User: The target is a DUF4254 domain-containing protein from Chloroflexota, possibly just one domain: MAKTPEVVILIDKTTSRYQAEIAEIDKQLQGMADLALQDWLLLEACKDYDTIELDDNIVGKARRKQWKALRDKKRNLEKMLVALQDLRQVAAAPEGEKLRKKFEQELEKYQ

The starting binder is a nanobody: EVQLVESGGGLVQAGGSLRLSCVASGIDVDTRSLAWYRQPPGNERDWVATIAGSLLFYADSVKGRFTVSRDNAKNTLYLQMNSLEPEDTATYYCWDMRTDIWGQGTLVTVSS

Here is the predicted structure of the unmutated complex.
Amino acid sequence: MAKTPEVVILIDKTTSRYQAEIAEIDKQLQGMADLALQDWLLLEACKDYDTIELDDNIVGKARRKQWKALRDKKRNLEKMLVALQDLRQVAAAPEGEKLRKKFEQELEKYQ
Amino acid sequence: EVQLVESGGGLVQAGGSLRLSCVASGIDVDTRSLAWYRQPPGNERDWVATIAGSLLFYADSVKGRFTVSRDNAKNTLYLQMNSLEPEDTATYYCWDMRTDIWGQGTLVTVSS
């Protein structure tokens, strides 16, 4: 029974952690989308009330900034998942034996 | 069609610096796992550095002296080589992990 290289174990652990981080970001983004829908429905219901300052969207600006930050983080994690898949393929191949130790050493910095 | 074209090689004195470029077409360097390899005269091709996502990997022989980076606007992978030694003399190649495509190489000669 061939022993799984340590670097492959590290790649799979890192992959699982990033997948969990993405799932958490998705929950946060879904929650923000639900609040935005509620805000939109409330605005439609209040169209005849001209006393609400539309420029009070400082909360909207902060929410947009937070939303963009979460999306950017998710995009970066998705790029990292693709990178980990590429490294796994190289490290698992017979030709990758010389690279496994170097990948292992560097990946431990990101644990 | 994926194409990788290296440039920036040349003759440099020991202790000097060079920056190699690998211009890509048919792929987006921002999303690809890319590597630099080198082949010293009369020897086998040897791994130098890898960039994959935000991960950077270097061979022990070049760590601290060489730096890999991307320029997404120019779709170019760079290898900044500092403190060059005669042992760094080689033809340098860039490689795309996904397609297994190599460039044609650029020769670096480091004189003592």

Where does it sit?

Model: On a helical surface mixing hydrophobic and charged residues. Every structure and change in binding here is predicted, not measured. Numbering is sequential along each chain, with no antibody scheme.

User: The first candidate has Asp30→Leu in CDR1, with Gly53→Asp and Phe57→Val in CDR2. On the target, these respectively pair with Lys79, graze Met80 and Ala83, and cover Leu87, Phe103, Glu106 and Leu107. Is it a stronger binder?

Model: No, predicted weaker, with no reliable pose. Losing a salt bridge and hydrophobic bulk may explain it.

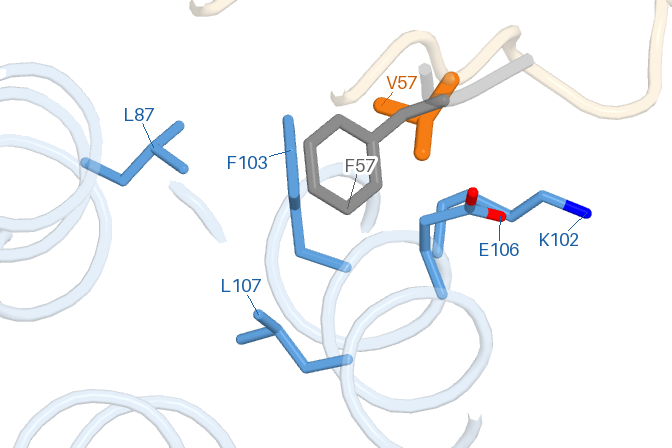
Phe57→Val beside target Leu87, Phe103 and Leu107, with the old side chain gray, the new orange and target residues blue. Each close-up shows one of several predicted models, with close polar atoms joined by dashes; the text goes by what most predictions agree on, which may be fewer bonds.

User: Would Phe57→Gln, Tyr58→Gln and Met97→Ile hold more firmly? Tyr58 skims target Lys102; Met97, in CDR3, meets target Asp86, Leu87 and Val90.

Model: No, far less firmly in the prediction. Polar glutamine probably suits the hydrophobic patch under position 57 poorly.

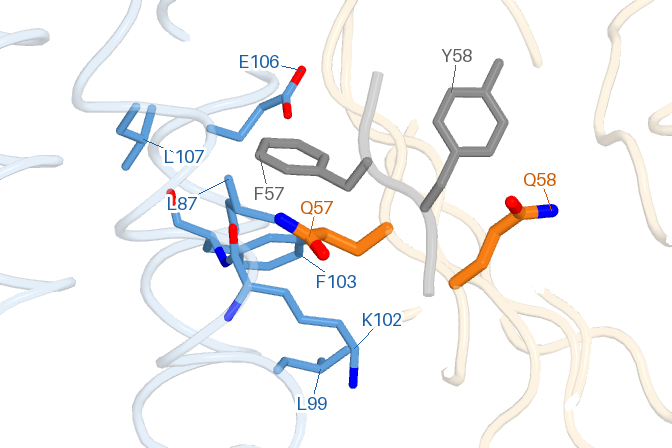
Phe57→Gln and Tyr58→Gln near target Leu87, Lys102 and Phe103.

User: Should I expect Leu55→Phe and Arg98→Gly to change binding? Leu55 touches target Met80, Leu107 and Tyr110; Arg98 salt-bridges target Asp86.

Model: Yes, for the better, as modelled. Phe55 also reaches target Ala83, Leu84 and Leu87, and binder Ser54 meets target Met80, while Gly98 has no stable contact. Broader hydrophobic packing plausibly outweighs the lost bridge. Both substitutions carry forward.

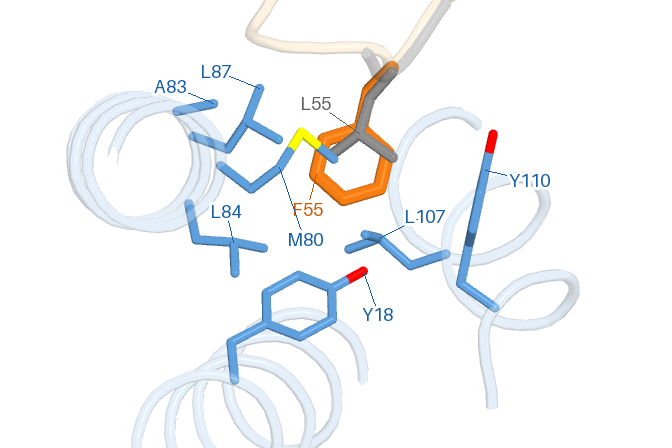
Leu55→Phe among target Met80, Leu84, Leu87 and Tyr110.

User: What do Phe55→Arg and Phe57→Asp do to the interaction? Both rings lie against target Leu87 and its neighbours.

Model: They are predicted to loosen it greatly, probably because burying charges against hydrophobic residues is costly.

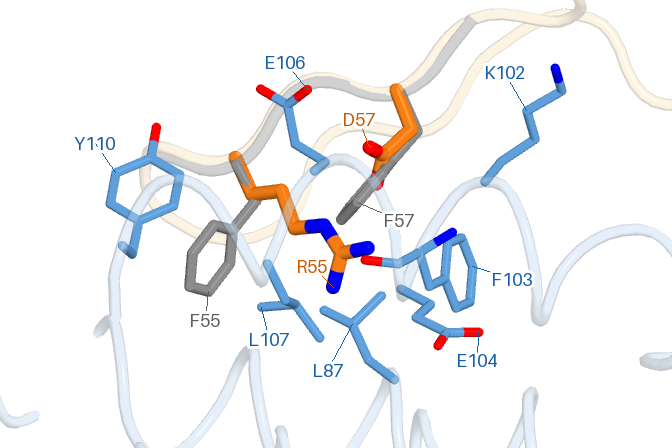
Phe55→Arg and Phe57→Asp, overlaid on the earlier pose, near target Leu87 and Leu107.

User: Do Ala52→His, Ser54→Ile and Met97→Asp improve or worsen binding? The old residues touch target Ala83 and Leu87, Met80, and Asp86 and Val90, respectively.

Model: They worsen predicted binding sharply. Histidine may crowd the helix, and aspartate may repel target Asp86.

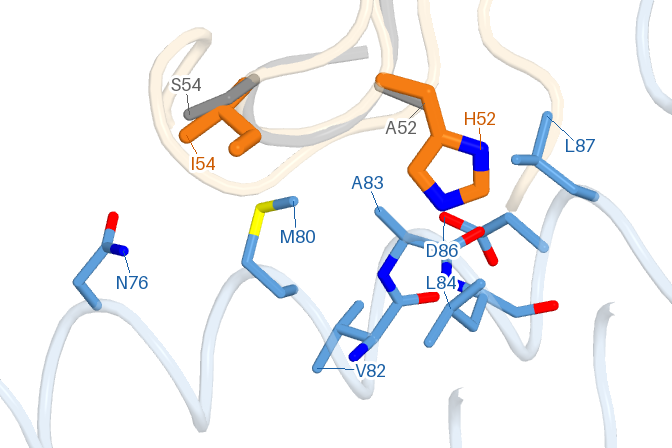
Ser54→Ile and Ala52→His, overlaid on the earlier pose, near target Met80 and Ala83.

User: Is a candidate with Ser33→Asn, Ala52→Tyr and Leu56→Gln stronger than the best design so far? Ser33 hydrogen-bonds to target Asp86, Ala52 abuts target Ala83, and Leu56 brushes target Glu106.

Model: No, predicted much weaker. Position 52 may lack room for a ring, though that substitution isn't isolated.

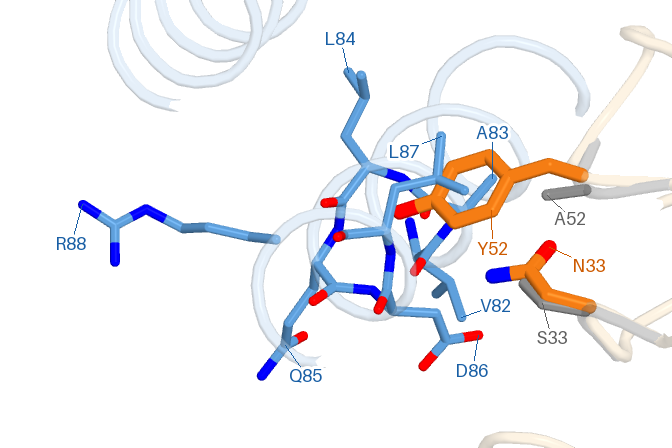
Ala52→Tyr and Ser33→Asn, overlaid on the earlier pose, near target Ala83 and Asp86.

User: Would Ser33→Tyr, at target Asp86, and Phe57→Met, over target Leu87 and Phe103, give a firmer hold?

Model: No, the computed hold is far weaker. Without a dependable pose, the contacts cannot say why.

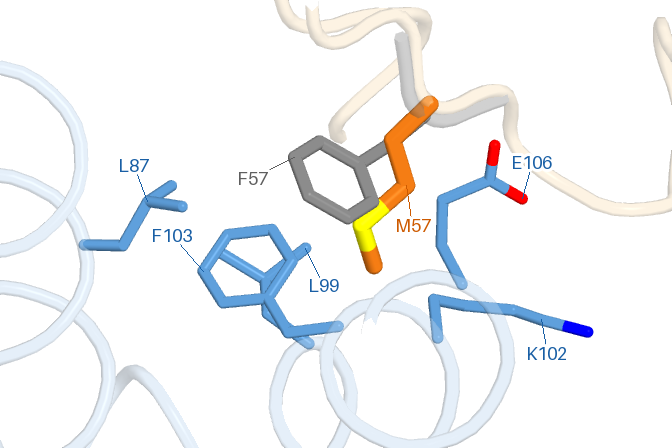
Phe57→Met, overlaid on the earlier pose, near target Leu87 and Phe103.

User: Should Ser33→Tyr, Gly53→Tyr and Ser54→Gln leave binding intact or change it? Ser33 bonds to target Asp86; the others touch target Met80, Gly53 only faintly.

Model: Change it, for the better, in the prediction. Tyr33 makes a backbone hydrogen bond with target Asp86 and reaches target Leu87, Val90 and Phe103. Tyr53 and Gln54 hydrogen-bond to target Asn76, with Tyr53 lying along target Lys79 and Met80. Binder Arg32 gains a salt bridge to target Asp86, while binder Ala52 and Trp95 lose their packing.

The wider footprint probably helps, and all three carry forward. Tyr33 is evidently tolerated, so the previous loss may reflect Met57 or that pairing.

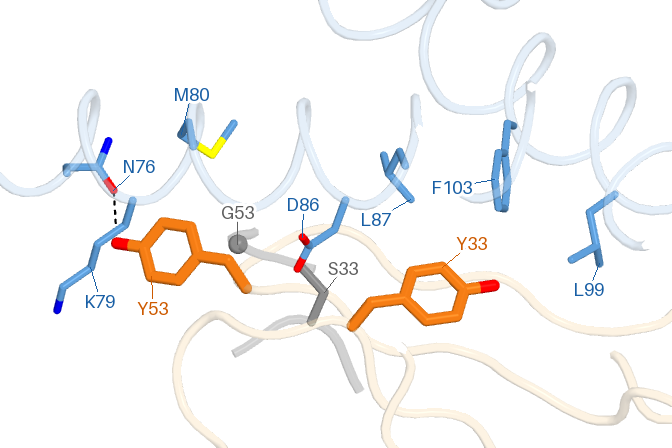
Ser33→Tyr and Gly53→Tyr near target Asn76, Lys79, Asp86 and Leu87.

User: Say what Tyr33→Thr and Tyr53→His do, replacing the rings on target Leu87 and Asn76.

Model: They loosen the modelled interaction. Hydrogen bonds to target Asp86 and Asn76 remain, but Thr33 misses target Leu87, Val90 and Phe103, and binder Arg32 loses its bridge. Reduced hydrophobic coverage is a likely cause.

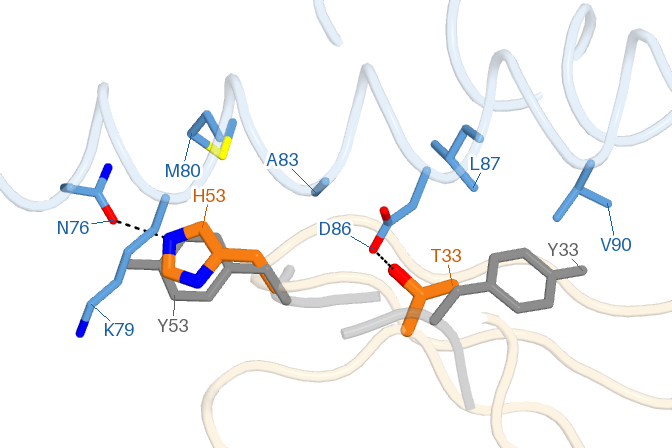
Tyr53→His and Tyr33→Thr near target Asn76, Asp86 and Val90.

User: Do Arg32→Lys, Phe57→Val and Tyr58→Arg improve or worsen binding? Arg32 pairs with target Asp86, Phe57 covers target Leu87 and Phe103, and Tyr58 grazes target Lys102.

Model: They worsen predicted binding greatly. Valine may be too short, and Arg58 may repel target Lys102.

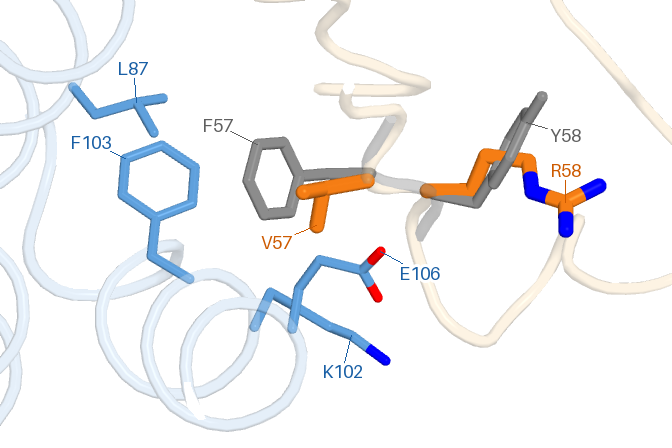
Phe57→Val and Tyr58→Arg, overlaid on the earlier pose, near target Lys102 and Phe103.

User: Is the candidate with Tyr33→Arg, Gln54→His and Phe57→Tyr stronger? Both old rings contact target Leu87 and Phe103; Gln54 bonds to target Asn76.

Model: No, predicted far weaker. A charge and an added hydroxyl may be hard to bury on that patch.

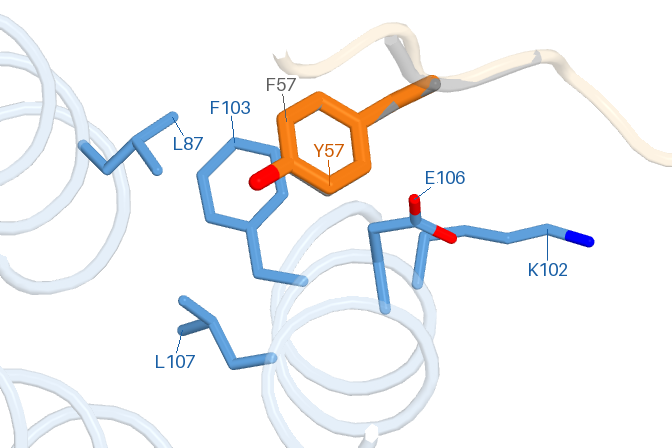
Phe57→Tyr, overlaid on the earlier pose, near target Leu87, Phe103 and Glu106.

User: Would Asp30→Asn, Phe55→Gly and Leu56→Thr grip more firmly? Asp30 pairs with target Lys79, Phe55 spans target Met80, Leu84 and Leu107, and Leu56 skims target Glu106.

Model: No, much less firmly, as computed. Removing the ring likely leaves a cavity, and asparagine cannot keep the salt bridge.

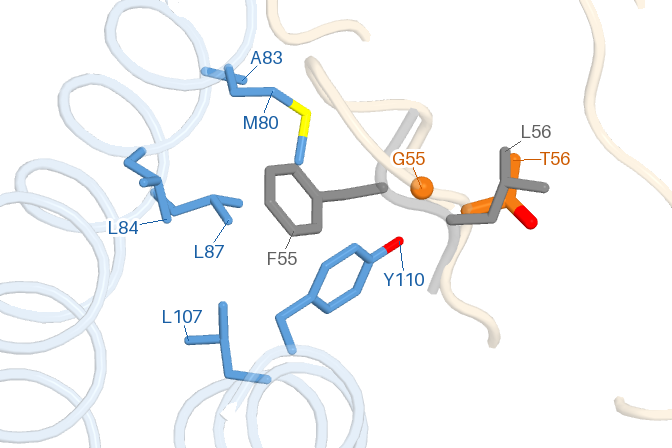
Phe55→Gly and Leu56→Thr, overlaid on the earlier pose, near target Met80 and Leu107.

User: Should I expect Asp30→Tyr, Tyr53→Arg, Leu56→Tyr and Phe57→Tyr to change binding? Their target partners include Lys79, Asn76, Glu106 (marginally) and Phe103, respectively.

Model: Yes, expect a large change for the worse. Target Lys79 would lose an acidic partner and gain a positive neighbour, which may contribute.

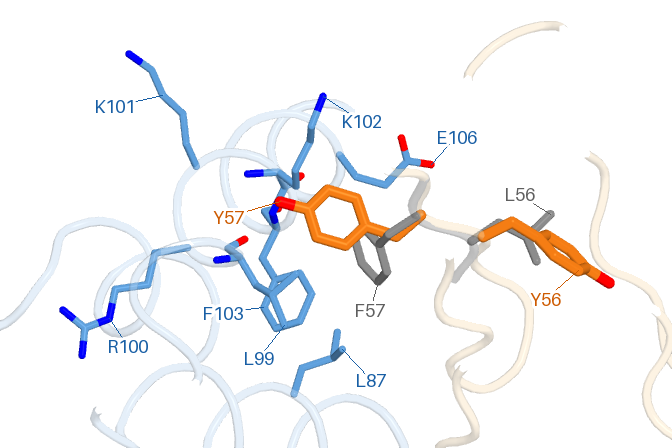
Phe57→Tyr and Leu56→Tyr, overlaid on the earlier pose, near target Phe103 and Glu106.

User: What do Thr31→Ile and Tyr33→Arg do? Thr31 rests on target Lys79, and Tyr33 on target Asp86, Leu87, Val90 and Phe103.

Model: They loosen the predicted interaction severely. Despite the nearby aspartate, both Arg33 candidates fare badly, suggesting the surroundings are too hydrophobic.

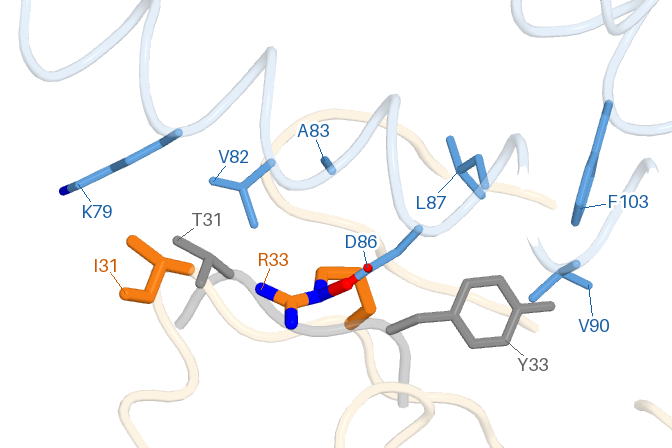
Tyr33→Arg and Thr31→Ile near target Lys79, Asp86 and Leu87.

User: Can you tell me whether Asp30→Glu, Tyr33→Leu, Phe57→Met and Tyr58→Phe improve or worsen binding? Asp30 pairs with target Lys79, Tyr33 and Phe57 share target Leu87 and Phe103, and Tyr58 brushes target Lys102.

Model: They improve predicted binding, and all carry forward. Glu30 keeps the salt bridge, Leu33 covers target Asp86, Leu87 and Val90, and Met57 covers target Leu87, Phe103 and Glu106. Phe58 stays peripheral. Binder Ala52 regains its packing, though Arg32 loses its bridge. Slimmer hydrophobic side chains may seat the loops better, but no substitution earns the credit alone.

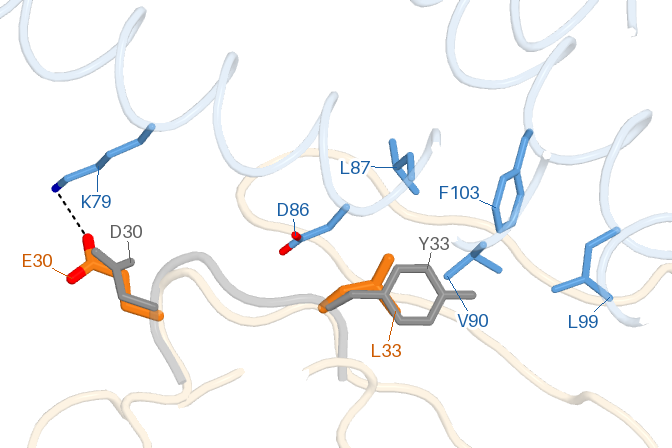
Tyr33→Leu and Asp30→Glu near target Lys79, Leu87 and Val90.

User: Is a candidate with Thr31→Ser, Leu33→Gly, Ala52→Gly and Met97→Arg stronger than the best design so far? Thr31 touches target Lys79, Leu33 and Ala52 share target Leu87, and Met97 meets target Asp86, Gln89 and Val90.

Model: No, predicted far weaker. Trimming three side chains probably strips away packing, and arginine may sit poorly against target Val90.

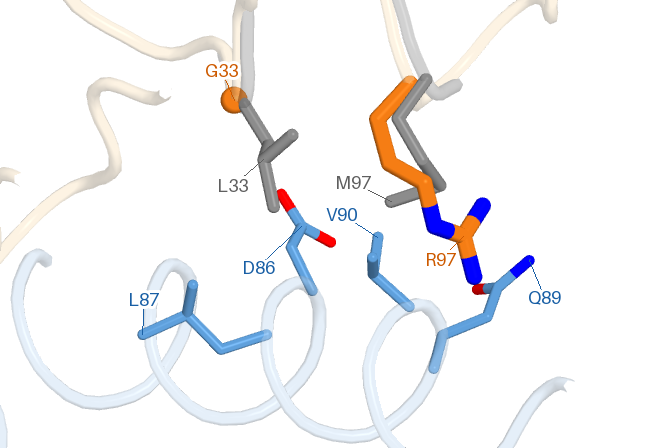
Met97→Arg and Leu33→Gly, overlaid on the earlier pose, near target Asp86 and Val90.

User: Which design is best overall?

Model: The one with Asp30→Glu, Ser33→Leu, Gly53→Tyr, Ser54→Gln, Leu55→Phe, Phe57→Met, Tyr58→Phe and Arg98→Gly. It has a confidently modelled interface and is predicted to bind far better than the start: EVQLVESGGGLVQAGGSLRLSCVASGIDVETRLLAWYRQPPGNERDWVATIAYQFLMFADSVKGRFTVSRDNAKNTLYLQMNSLEPEDTATYYCWDMGTDIWGQGTLVTVSS

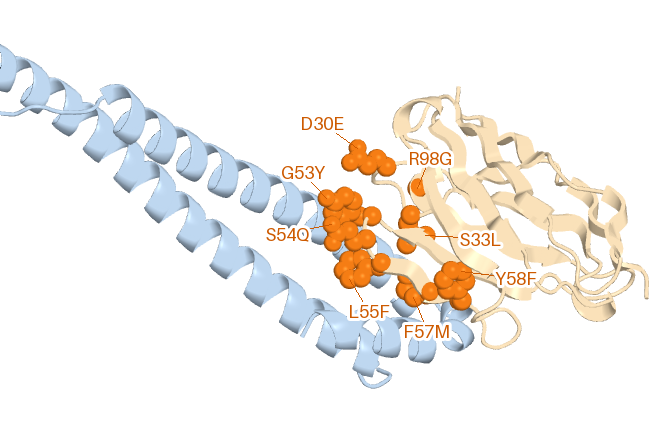
The final complex, with the target pale blue, the binder pale orange and side chains differing from the start as orange spheres.

User: What does this target want from a binder?

Model: The predictions favor a hydrophobic core around target Leu87, supplied by binder phenylalanine at 55, leucine or tyrosine at 33, and phenylalanine at 57, or methionine with suitable neighbours. Small Ala52 and flexible Met97 complete it. At the rim, they favor an acid at 30 for target Lys79, Asp60 for target Lys102, and hydrogen-bonding side chains at 53 and 54 for target Asn76.

They disfavor charges in the core, rings at 52, glycine at 33 or 55, and short or polar residues at 57. Because the substitutions come in groups, each preference remains an inference.